# An antibody against the helical face of SepF

The starting design is an antibody Fv set against SepF, a cell division protein from Synechococcales. Its heavy-chain loops lie across the target's helices, while the light chain meets a neighbouring loop arginine. Every structure and effect here is computed, with outcomes drawn from comparing predicted interfaces rather than from measurement.

Target sequence: MRKLYGTGLEVVLVSPRRFQEAQKAVVAVREQKVVVLQAQQMEPDLAQRTIDFVAGGVQAIEGQAERLDATTFLFAPALVQISQLKAQPE

Starting design: VH: EVQLQQSGVELVRAGSSVKMSCKASGYTFSKYAMNWVKQRPGQGLEWIGYNYLPVDFITYNEKFKGKTTLTVDKSSNTAYMQLRSLTSEDSAVYFCARGLDENEFTLLEYWGQGTTLTVSS VL: DIQMTQIPSSLSASLGDRVSISCRASQDIYDDLNWYQQKPDGTIKLLIYFASNLASGVPSRFSGSGSGTDYSLTISNLEQEDIATYFCQQDYGPTPTFGGGTKLEIK

A model of the two together, with the target as the first chain:
Amino acid sequence: MRKLYGTGLEVVLVSPRRFQEAQKAVVAVREQKVVVLQAQQMEPDLAQRTIDFVAGGVQAIEGQAERLDATTFLFAPALVQISQLKAQPE
Amino acid sequence: EVQLQQSGVELVRAGSSVKMSCKASGYTFSKYAMNWVKQRPGQGLEWIGYNYLPVDFITYNEKFKGKTTLTVDKSSNTAYMQLRSLTSEDSAVYFCARGLDENEFTLLEYWGQGTTLTVSS
Amino acid sequence: DIQMTQIPSSLSASLGDRVSISCRASQDIYDDLNWYQQKPDGTIKLLIYFASNLASGVPSRFSGSGSGTDYSLTISNLEQEDIATYFCQQDYGPTPTFGGGTKLEIK
Repeated sequence: MRKLYGTGLEVVLVSPRRFQEAQKAVVAVREQKVVVLQAQQMEPDLAQRTIDFVAGGVQAIEGQAERLDATTFLFAPALVQISQLKAQPE
Repeated sequence: EVQLQQSGVELVRAGSSVKMSCKASGYTFSKYAMNWVKQRPGQGLEWIGYNYLPVDFITYNEKFKGKTTLTVDKSSNTAYMQLRSLTSEDSAVYFCARGLDENEFTLLEYWGQGTTLTVSS
Repeated sequence: DIQMTQIPSSLSASLGDRVSISCRASQDIYDDLNWYQQKPDGTIKLLIYFASNLASGVPSRFSGSGSGTDYSLTISNLEQEDIATYFCQQDYGPTPTFGGGTKLEIK
């Protein structure tokens, strides 16, 4: 099957065990991919330093960062539109 | 052939600054992390930091944040390290080193020959 | 920072000998352990990465082993060219750190 030619948005899931594995998240966002970073396998202090590193790298290329939960973050390039859908009717 | 050619011996006075260079050849310079490592005489190795060139992201060892500035000139395939407010503690050999591949930034496969810095009072 | 303790600090051995160098981390580093050789002229090269993988062009008389916090570099059948200082490095945490080095001399 041929990959769709740059017209498809790729979402990459990164569940790092070590700090160096998370550096690929920055590269992926620079390549115009959306990254979901799941840091629950890391010790809390390492997880925080890892999240800060990735957020800094994404910010340097004018990307976006959204916390999804305590250990899960979404990183996206600037052109990706992120919308929050209501959880309950009002 | 991958080569990292570092600038020559530096003899400088305390309190001044120095900027040393590391010229890369034999690979695509902009695809890898360039690291710097300090070795004081008779002592081990200390990692200083890297510039991850694909995204121009610079990371420092906390010990060196106020001491060092890492820069690159991609058009000349050259990395630079500047040390400021020099003291005798900065007298050392300084190496540049390239990460193993695009994914392993601080696994140091190729090393420059080192630049010897002597700081006089 | 993760501390790397390297033993011995120096070692003297004869040609053809088998020697081992120990490296201990202050915490589990999950095999993220590399070994480097620094020749007397100061040049440095990678020997072993991820605890046990031989780097390109490195003779098979070099081997790495260990896990968790305890790692070893073994050199079998020592040759004159093995005169060097050997360093371990952890590459698991945000700040890579090195052992203090082991200077190997051949009698």

H: and L: mark the antibody's heavy and light chains, numbered sequentially, and unprefixed residues belong to the target. Each mutant is compared with the parent sequence, the best design so far.

## The two flanks of the site

Q: H:Val55 packs against Val26 and Arg30, while L:Asp91 holds Arg18 by a salt bridge and a backbone hydrogen bond. Is predicted binding up, down or flat after H:valine 55 to phenylalanine and L:aspartate 91 to threonine?

A: Down, and the parent stays. The model cannot place this mutant reliably. Crowding by the ring or loss of the charge pair could be responsible.

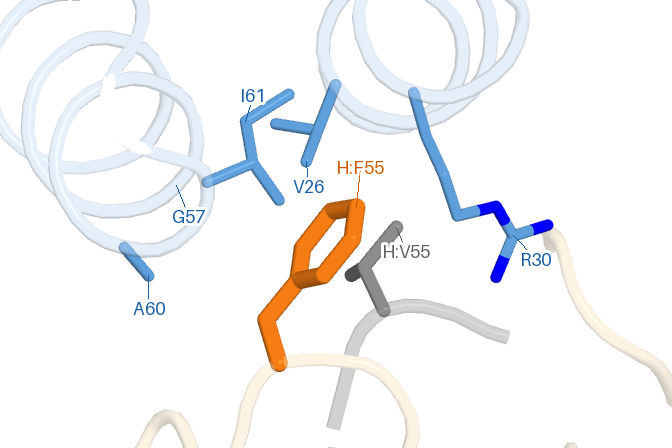
H:valine 55 to phenylalanine near Val26 and Arg30, with the old side chain gray, the new one orange and target residues blue. Dashes in these pictures mark polar contacts in a single prediction; the discussion ignores those that don't recur across predictions.

Q: L:Tyr30 has no lasting contact with the target. After L:tyrosine 30 to serine, how well is the antibody expected to bind?

A: Probably better than before, so this becomes the parent. The serine makes no steady contact either, but the pose shifts. H:Phe57 reaches Val26 and Arg30, L:Asp91 gains a hydrogen bond to Gln20, and L:Pro94 leaves Leu46. Any benefit seems indirect.

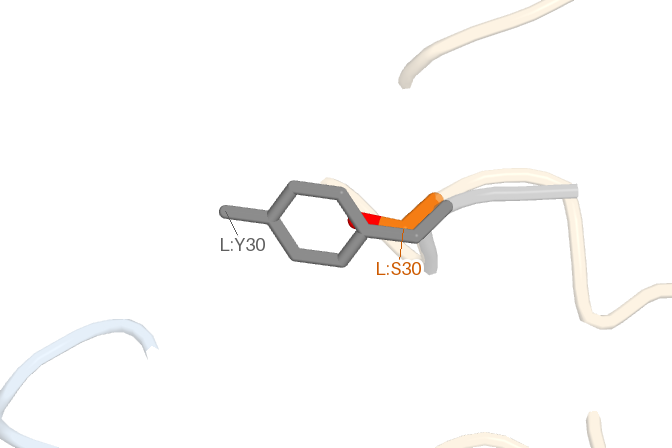
L:tyrosine 30 to serine, with the old binder overlaid on the new pose and no target residue close enough to draw.

## The heavy-chain loops around Gln23

Q: H:Tyr50 hydrogen-bonds to Gln23. Would H:tyrosine 50 to leucine be predicted to mature affinity?

A: No, it sharply erodes predicted affinity and is dropped. No dependable pose emerges. Leucine lacks both the hydroxyl and the ring, which may help support the surrounding loops.

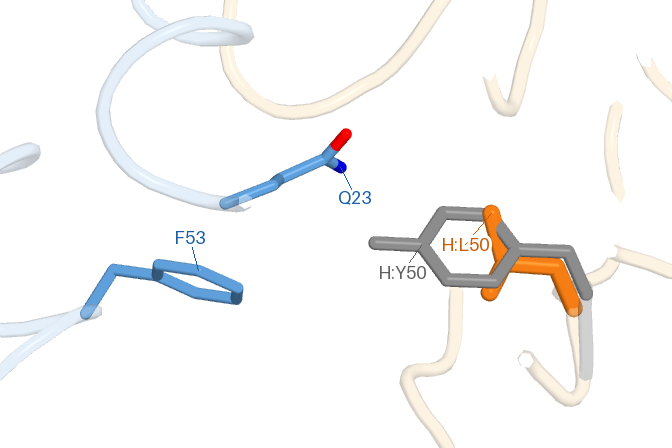
H:tyrosine 50 to leucine, with Gln23 and Phe53.

Q: H:Tyr52 rests on Val27, H:Asn103 grazes Gln20 and Lys24, and H:Thr106 has no steady partner. What are H:tyrosine 52 to asparagine, H:asparagine 103 to aspartate and H:threonine 106 to leucine likely to do to binding?

A: Likely enhance it, and all three are kept. In a shifted pose, H:Asn52 hydrogen-bonds to Gln23 as H:Tyr50 lets go. H:Asp103 lies against Lys24, a suitable neighbour for an acid. H:Leu106 packs on Phe19 and Gln20, with a backbone hydrogen bond to the latter. No single substitution can take the credit.

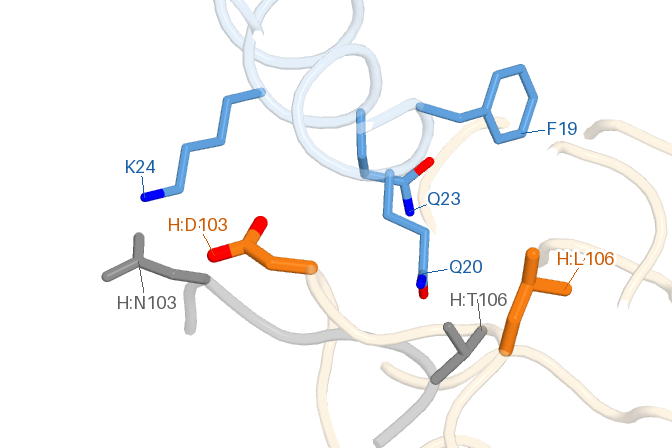
H:asparagine 103 to aspartate and H:threonine 106 to leucine, with Phe19, Gln20, Gln23 and Lys24.

Q: H:Pro54 only brushes Gln23 and Arg30. What does H:proline 54 to alanine do to the modelled interaction?

A: It loosens it greatly, so proline stays. Alanine makes no steady contact, and its neighbours rearrange: H:Val55 trades Val26 for Val27, and H:Phe57 trades Gly57 for Gln23. Alanine may be too small to keep this loop seated.

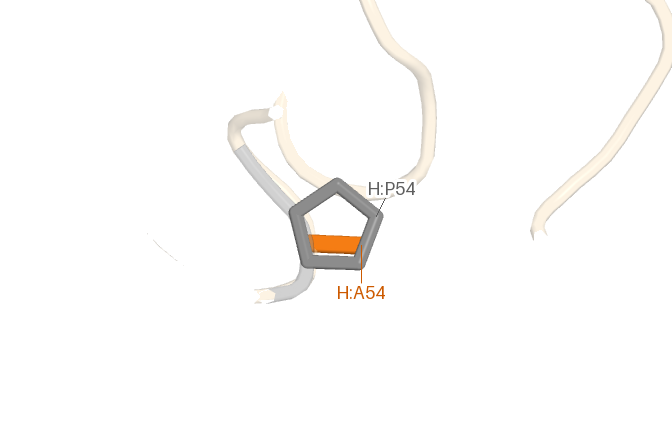
H:proline 54 to alanine, with the old binder overlaid on the new pose and no target residue near enough to show.

Q: H:Glu102 has a backbone hydrogen bond to Gln23. Is it true that H:glutamate 102 to aspartate would impair predicted recognition?

A: True, and the parent stands. Aspartate only skims Gln20, Gln23 and Val27. H:Asp56 gains a salt bridge to Arg30, but L:Asp91 loses its own to Arg18. With the charge unchanged, shorter reach is a plausible cause.

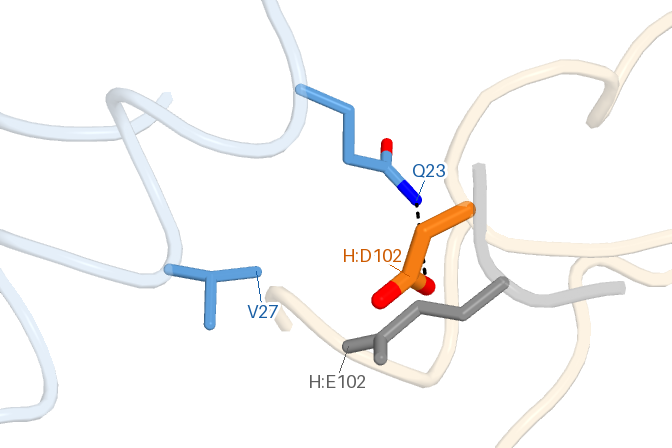
H:glutamate 102 to aspartate, with Gln23 and Val27.

## Around Arg18 and Lys24

Q: H:Tyr50 now grazes Phe53, H:Asp103 packs on Lys24, and L:Gly93 brushes Phe19 and Leu46. Up, down or flat: predicted binding after H:tyrosine 50 to aspartate, H:aspartate 103 to histidine and L:glycine 93 to glutamate?

A: Far down, and none is kept. The model finds no convincing placement. Losing a ring, removing an acid beside lysine or adding charge near hydrophobic residues could each contribute.

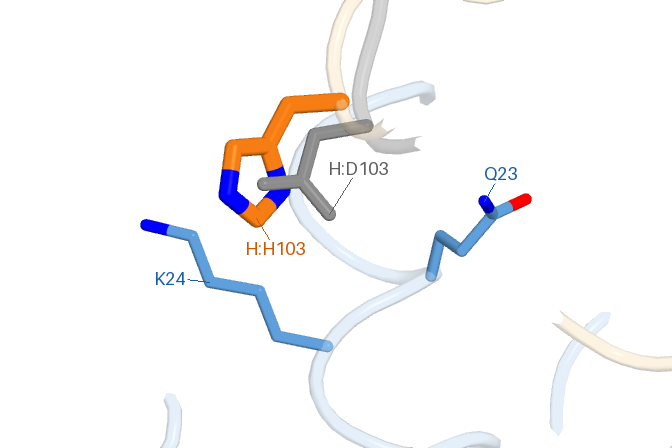
H:aspartate 103 to histidine, with Gln23 and Lys24.

Q: H:Glu104 forms a salt bridge with Arg18. After H:glutamate 104 to serine, how well is the antibody expected to bind?

A: Probably better than before, giving a new parent. Serine hydrogen-bonds to Arg18, as does the backbone of H:Asp103. H:Asp56 pairs with Arg30, though H:Phe105 leaves Phe19. With light-chain acids already nearby, Arg18 may be better served by a small, neutral partner.

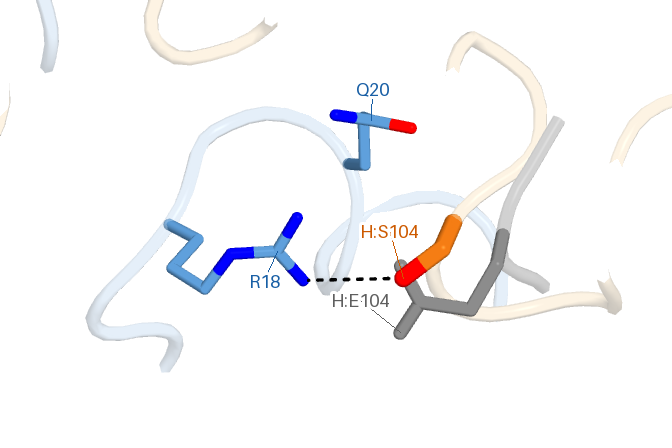
H:glutamate 104 to serine, with Arg18 and Gln20.

Q: H:Tyr50 skims Phe53, L:Asp32 packs and forms a salt bridge with Arg18, and L:Tyr92 rests on Leu46. Would H:tyrosine 50 to phenylalanine, L:aspartate 32 to tyrosine and L:tyrosine 92 to proline be predicted to mature affinity?

A: No, predicted affinity falls steeply, and the parent remains. The pose becomes uncertain. The mutant removes a hydroxyl and a charge partner and constrains a loop's backbone, and these effects cannot be separated.

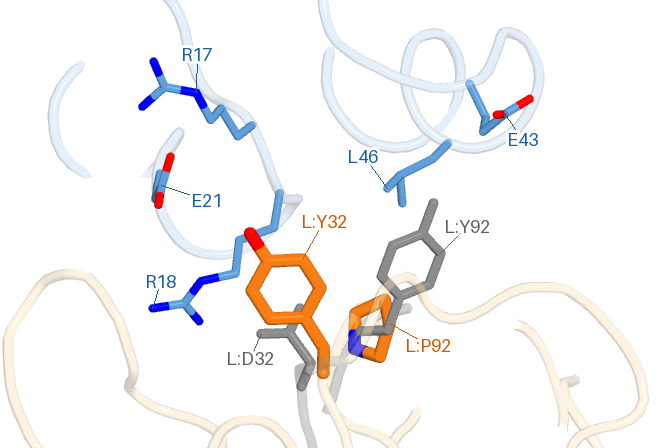
L:aspartate 32 to tyrosine and L:tyrosine 92 to proline, with Arg17, Arg18, Glu21, Glu43 and Leu46.

Q: H:Glu102 packs on Gln23 and Lys24 and keeps its backbone hydrogen bond to Gln23. What is H:glutamate 102 to glutamine likely to do to binding?

A: Likely nothing much, so glutamate stays. Glutamine makes the same faint contacts that aspartate did, so contacts alone do not explain their different outcomes. Length may matter more than charge here.

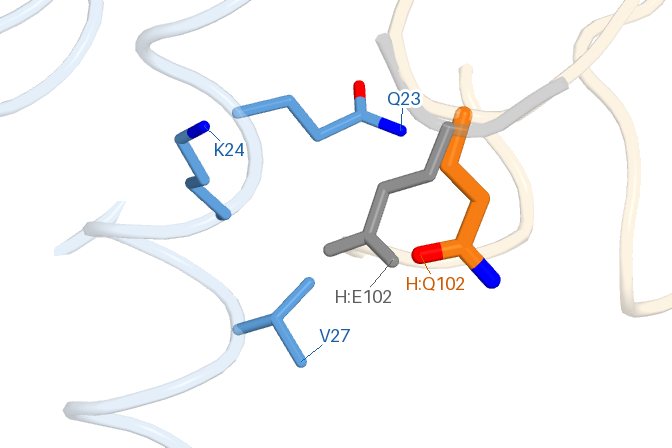
H:glutamate 102 to glutamine, with Gln23, Lys24 and Val27.

## The patch around Val26 and Phe53

Q: H:Pro54 just reaches Arg30, and H:Val55 packs against Gln23, Val26 and Arg30. What do H:proline 54 to leucine and H:valine 55 to isoleucine do to the modelled interaction?

A: They tighten it, and both carry forward. H:Leu54 covers Gln23 and Val27. H:Ile55 keeps valine's contacts, adding Phe53 and a backbone hydrogen bond to Arg30, while H:Phe57 reaches Gly56. Together, the larger aliphatic side chains seem to fill this partly hydrophobic surface better.

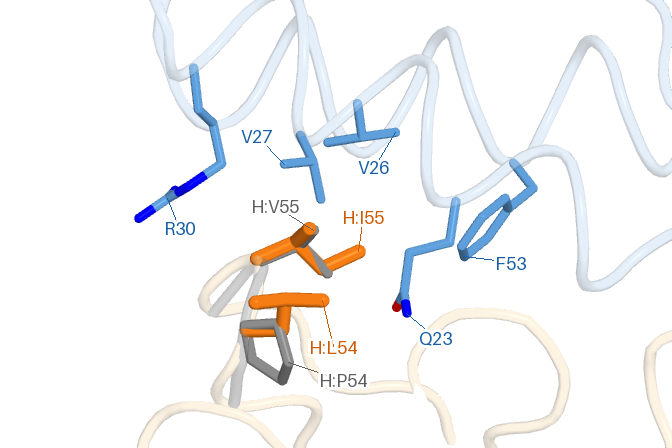
H:proline 54 to leucine and H:valine 55 to isoleucine, with Gln23, Val26, Val27, Arg30 and Phe53.

Q: H:Phe105 packs on Gln20, Gln23 and Phe53, with a backbone hydrogen bond to Gln20, and L:Tyr92 leans on Leu46. Is it true that H:phenylalanine 105 to tyrosine with L:tyrosine 92 to serine would impair predicted recognition?

A: True, severely, and both are discarded. H:Tyr105 keeps the glutamine contacts but loses Phe53, L:Ser92 only grazes Phe19 and Leu46, and H:Leu54 slips off Gln23. Poorer hydrophobic packing at either site could be the cause.

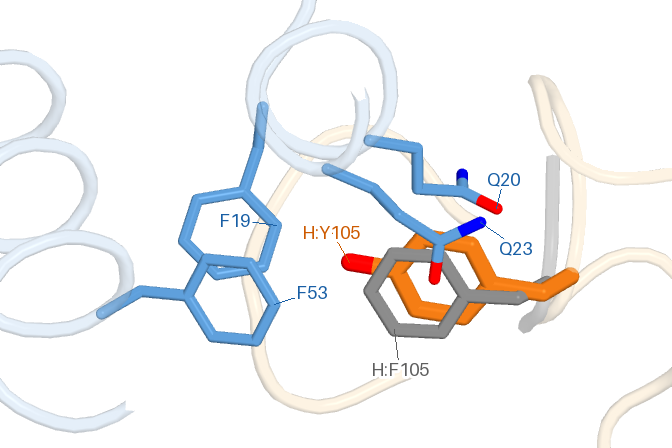
H:phenylalanine 105 to tyrosine, with Phe19, Gln20, Gln23 and Phe53.

Q: The parent's H:Phe105 spans Gln20, Gln23 and Phe53. Is predicted binding up, down or flat after H:phenylalanine 105 to serine alone?

A: Far down, so phenylalanine stays. Serine keeps the backbone bond to Gln20 and adds a hydrogen bond to Gln23, but the ring's packing disappears. H:Leu54 and H:Ile55 also lose contacts, suggesting that the ring helps seat the neighbouring loop.

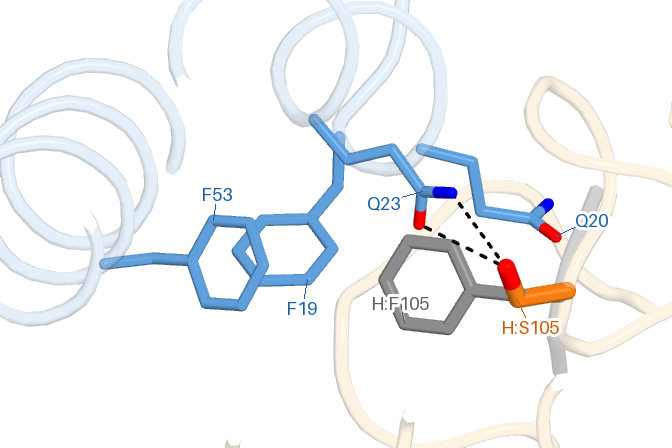
H:phenylalanine 105 to serine, with Phe19, Gln20, Gln23 and Phe53.

## CDR-H3 beside Gln20 and Arg18

Q: H:Leu106 packs on Gln20 and hydrogen-bonds to it through the backbone. After H:leucine 106 to aspartate, how well is the antibody expected to bind?

A: Probably less well than before, and leucine is retained. Aspartate still packs and hydrogen-bonds with Gln20, but the backbone bond goes, and H:Phe105 and L:Asp91 each lose a hydrogen bond there. The added charge may disturb this polar network.

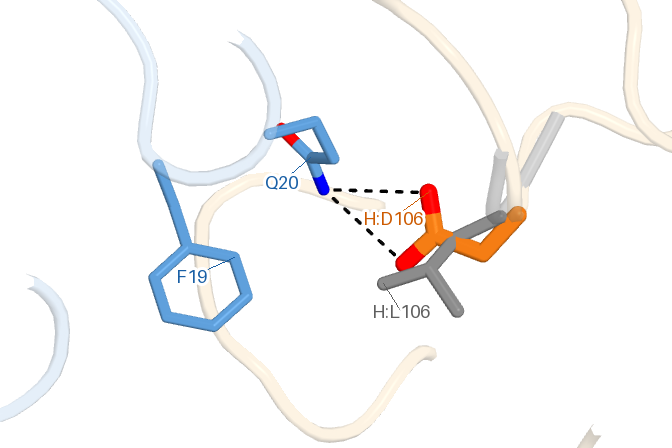
H:leucine 106 to aspartate, with Phe19 and Gln20.

Q: H:Ser104 hydrogen-bonds to Arg18. Would H:serine 104 to glycine be predicted to mature affinity?

A: No, it erodes predicted affinity heavily and is set aside. Glycine reaches Arg18 through its backbone, and H:Tyr50 and H:Leu100 pick up Gln20. However, H:Leu54 and H:Ile55 leave Gln23, and H:Phe57 leaves Gly56. Losing the hydroxyl or loosening the loop may unsettle the fit.

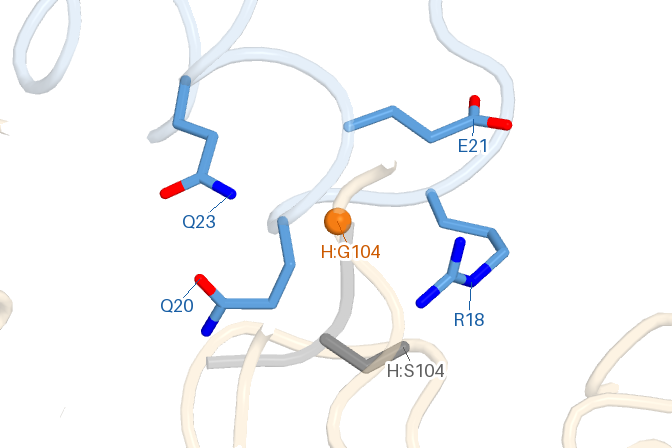
H:serine 104 to glycine, with Arg18, Gln20, Glu21 and Gln23.

## What SepF wants from a binder

The best design carries L:Ser30, H:Asn52, H:Leu54, H:Ile55, H:Asp103, H:Ser104 and H:Leu106. Its interface is modelled with confidence, and it is predicted to bind far better than the starting design.

Final design: VH: EVQLQQSGVELVRAGSSVKMSCKASGYTFSKYAMNWVKQRPGQGLEWIGYNNLLIDFITYNEKFKGKTTLTVDKSSNTAYMQLRSLTSEDSAVYFCARGLDEDSFLLLEYWGQGTTLTVSS VL: DIQMTQIPSSLSASLGDRVSISCRASQDISDDLNWYQQKPDGTIKLLIYFASNLASGVPSRFSGSGSGTDYSLTISNLEQEDIATYFCQQDYGPTPTFGGGTKLEIK

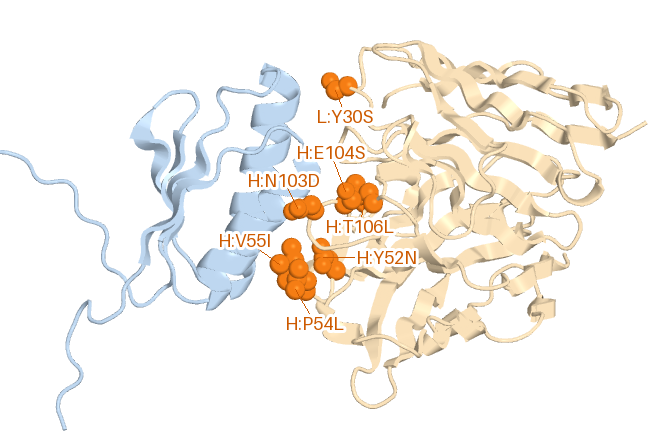
The whole final complex, with the target pale blue, the binder pale orange and side chains that differ from the start as orange spheres.

The predictions favor acids facing the target's basic residues: L:Asp32 and L:Asp91 at Arg18, H:Asp103 at Lys24 and H:Asp56 at Arg30. At H:104, serine fares better than either another acid or glycine. Gln20 and Gln23 take hydrogen bonds from H:Asn52, L:Asp91 and the CDR-H3 backbone, with a long side chain preferred at H:102.

The favored packing comes from aliphatic H:Leu54 and H:Ile55 over Val26 and Val27, and aromatic H:Phe57 and H:Phe105 against Phe53. L:Tyr92 and L:Pro94 cover Leu46 and Phe19, while serine is preferred to tyrosine at L:30.

The predictions argue against shrinking H:54 or H:105, putting aspartate at H:102 or H:106, and replacing H:Tyr50. Every mutant lacking that tyrosine loses a reliable pose, although only leucine is tested alone.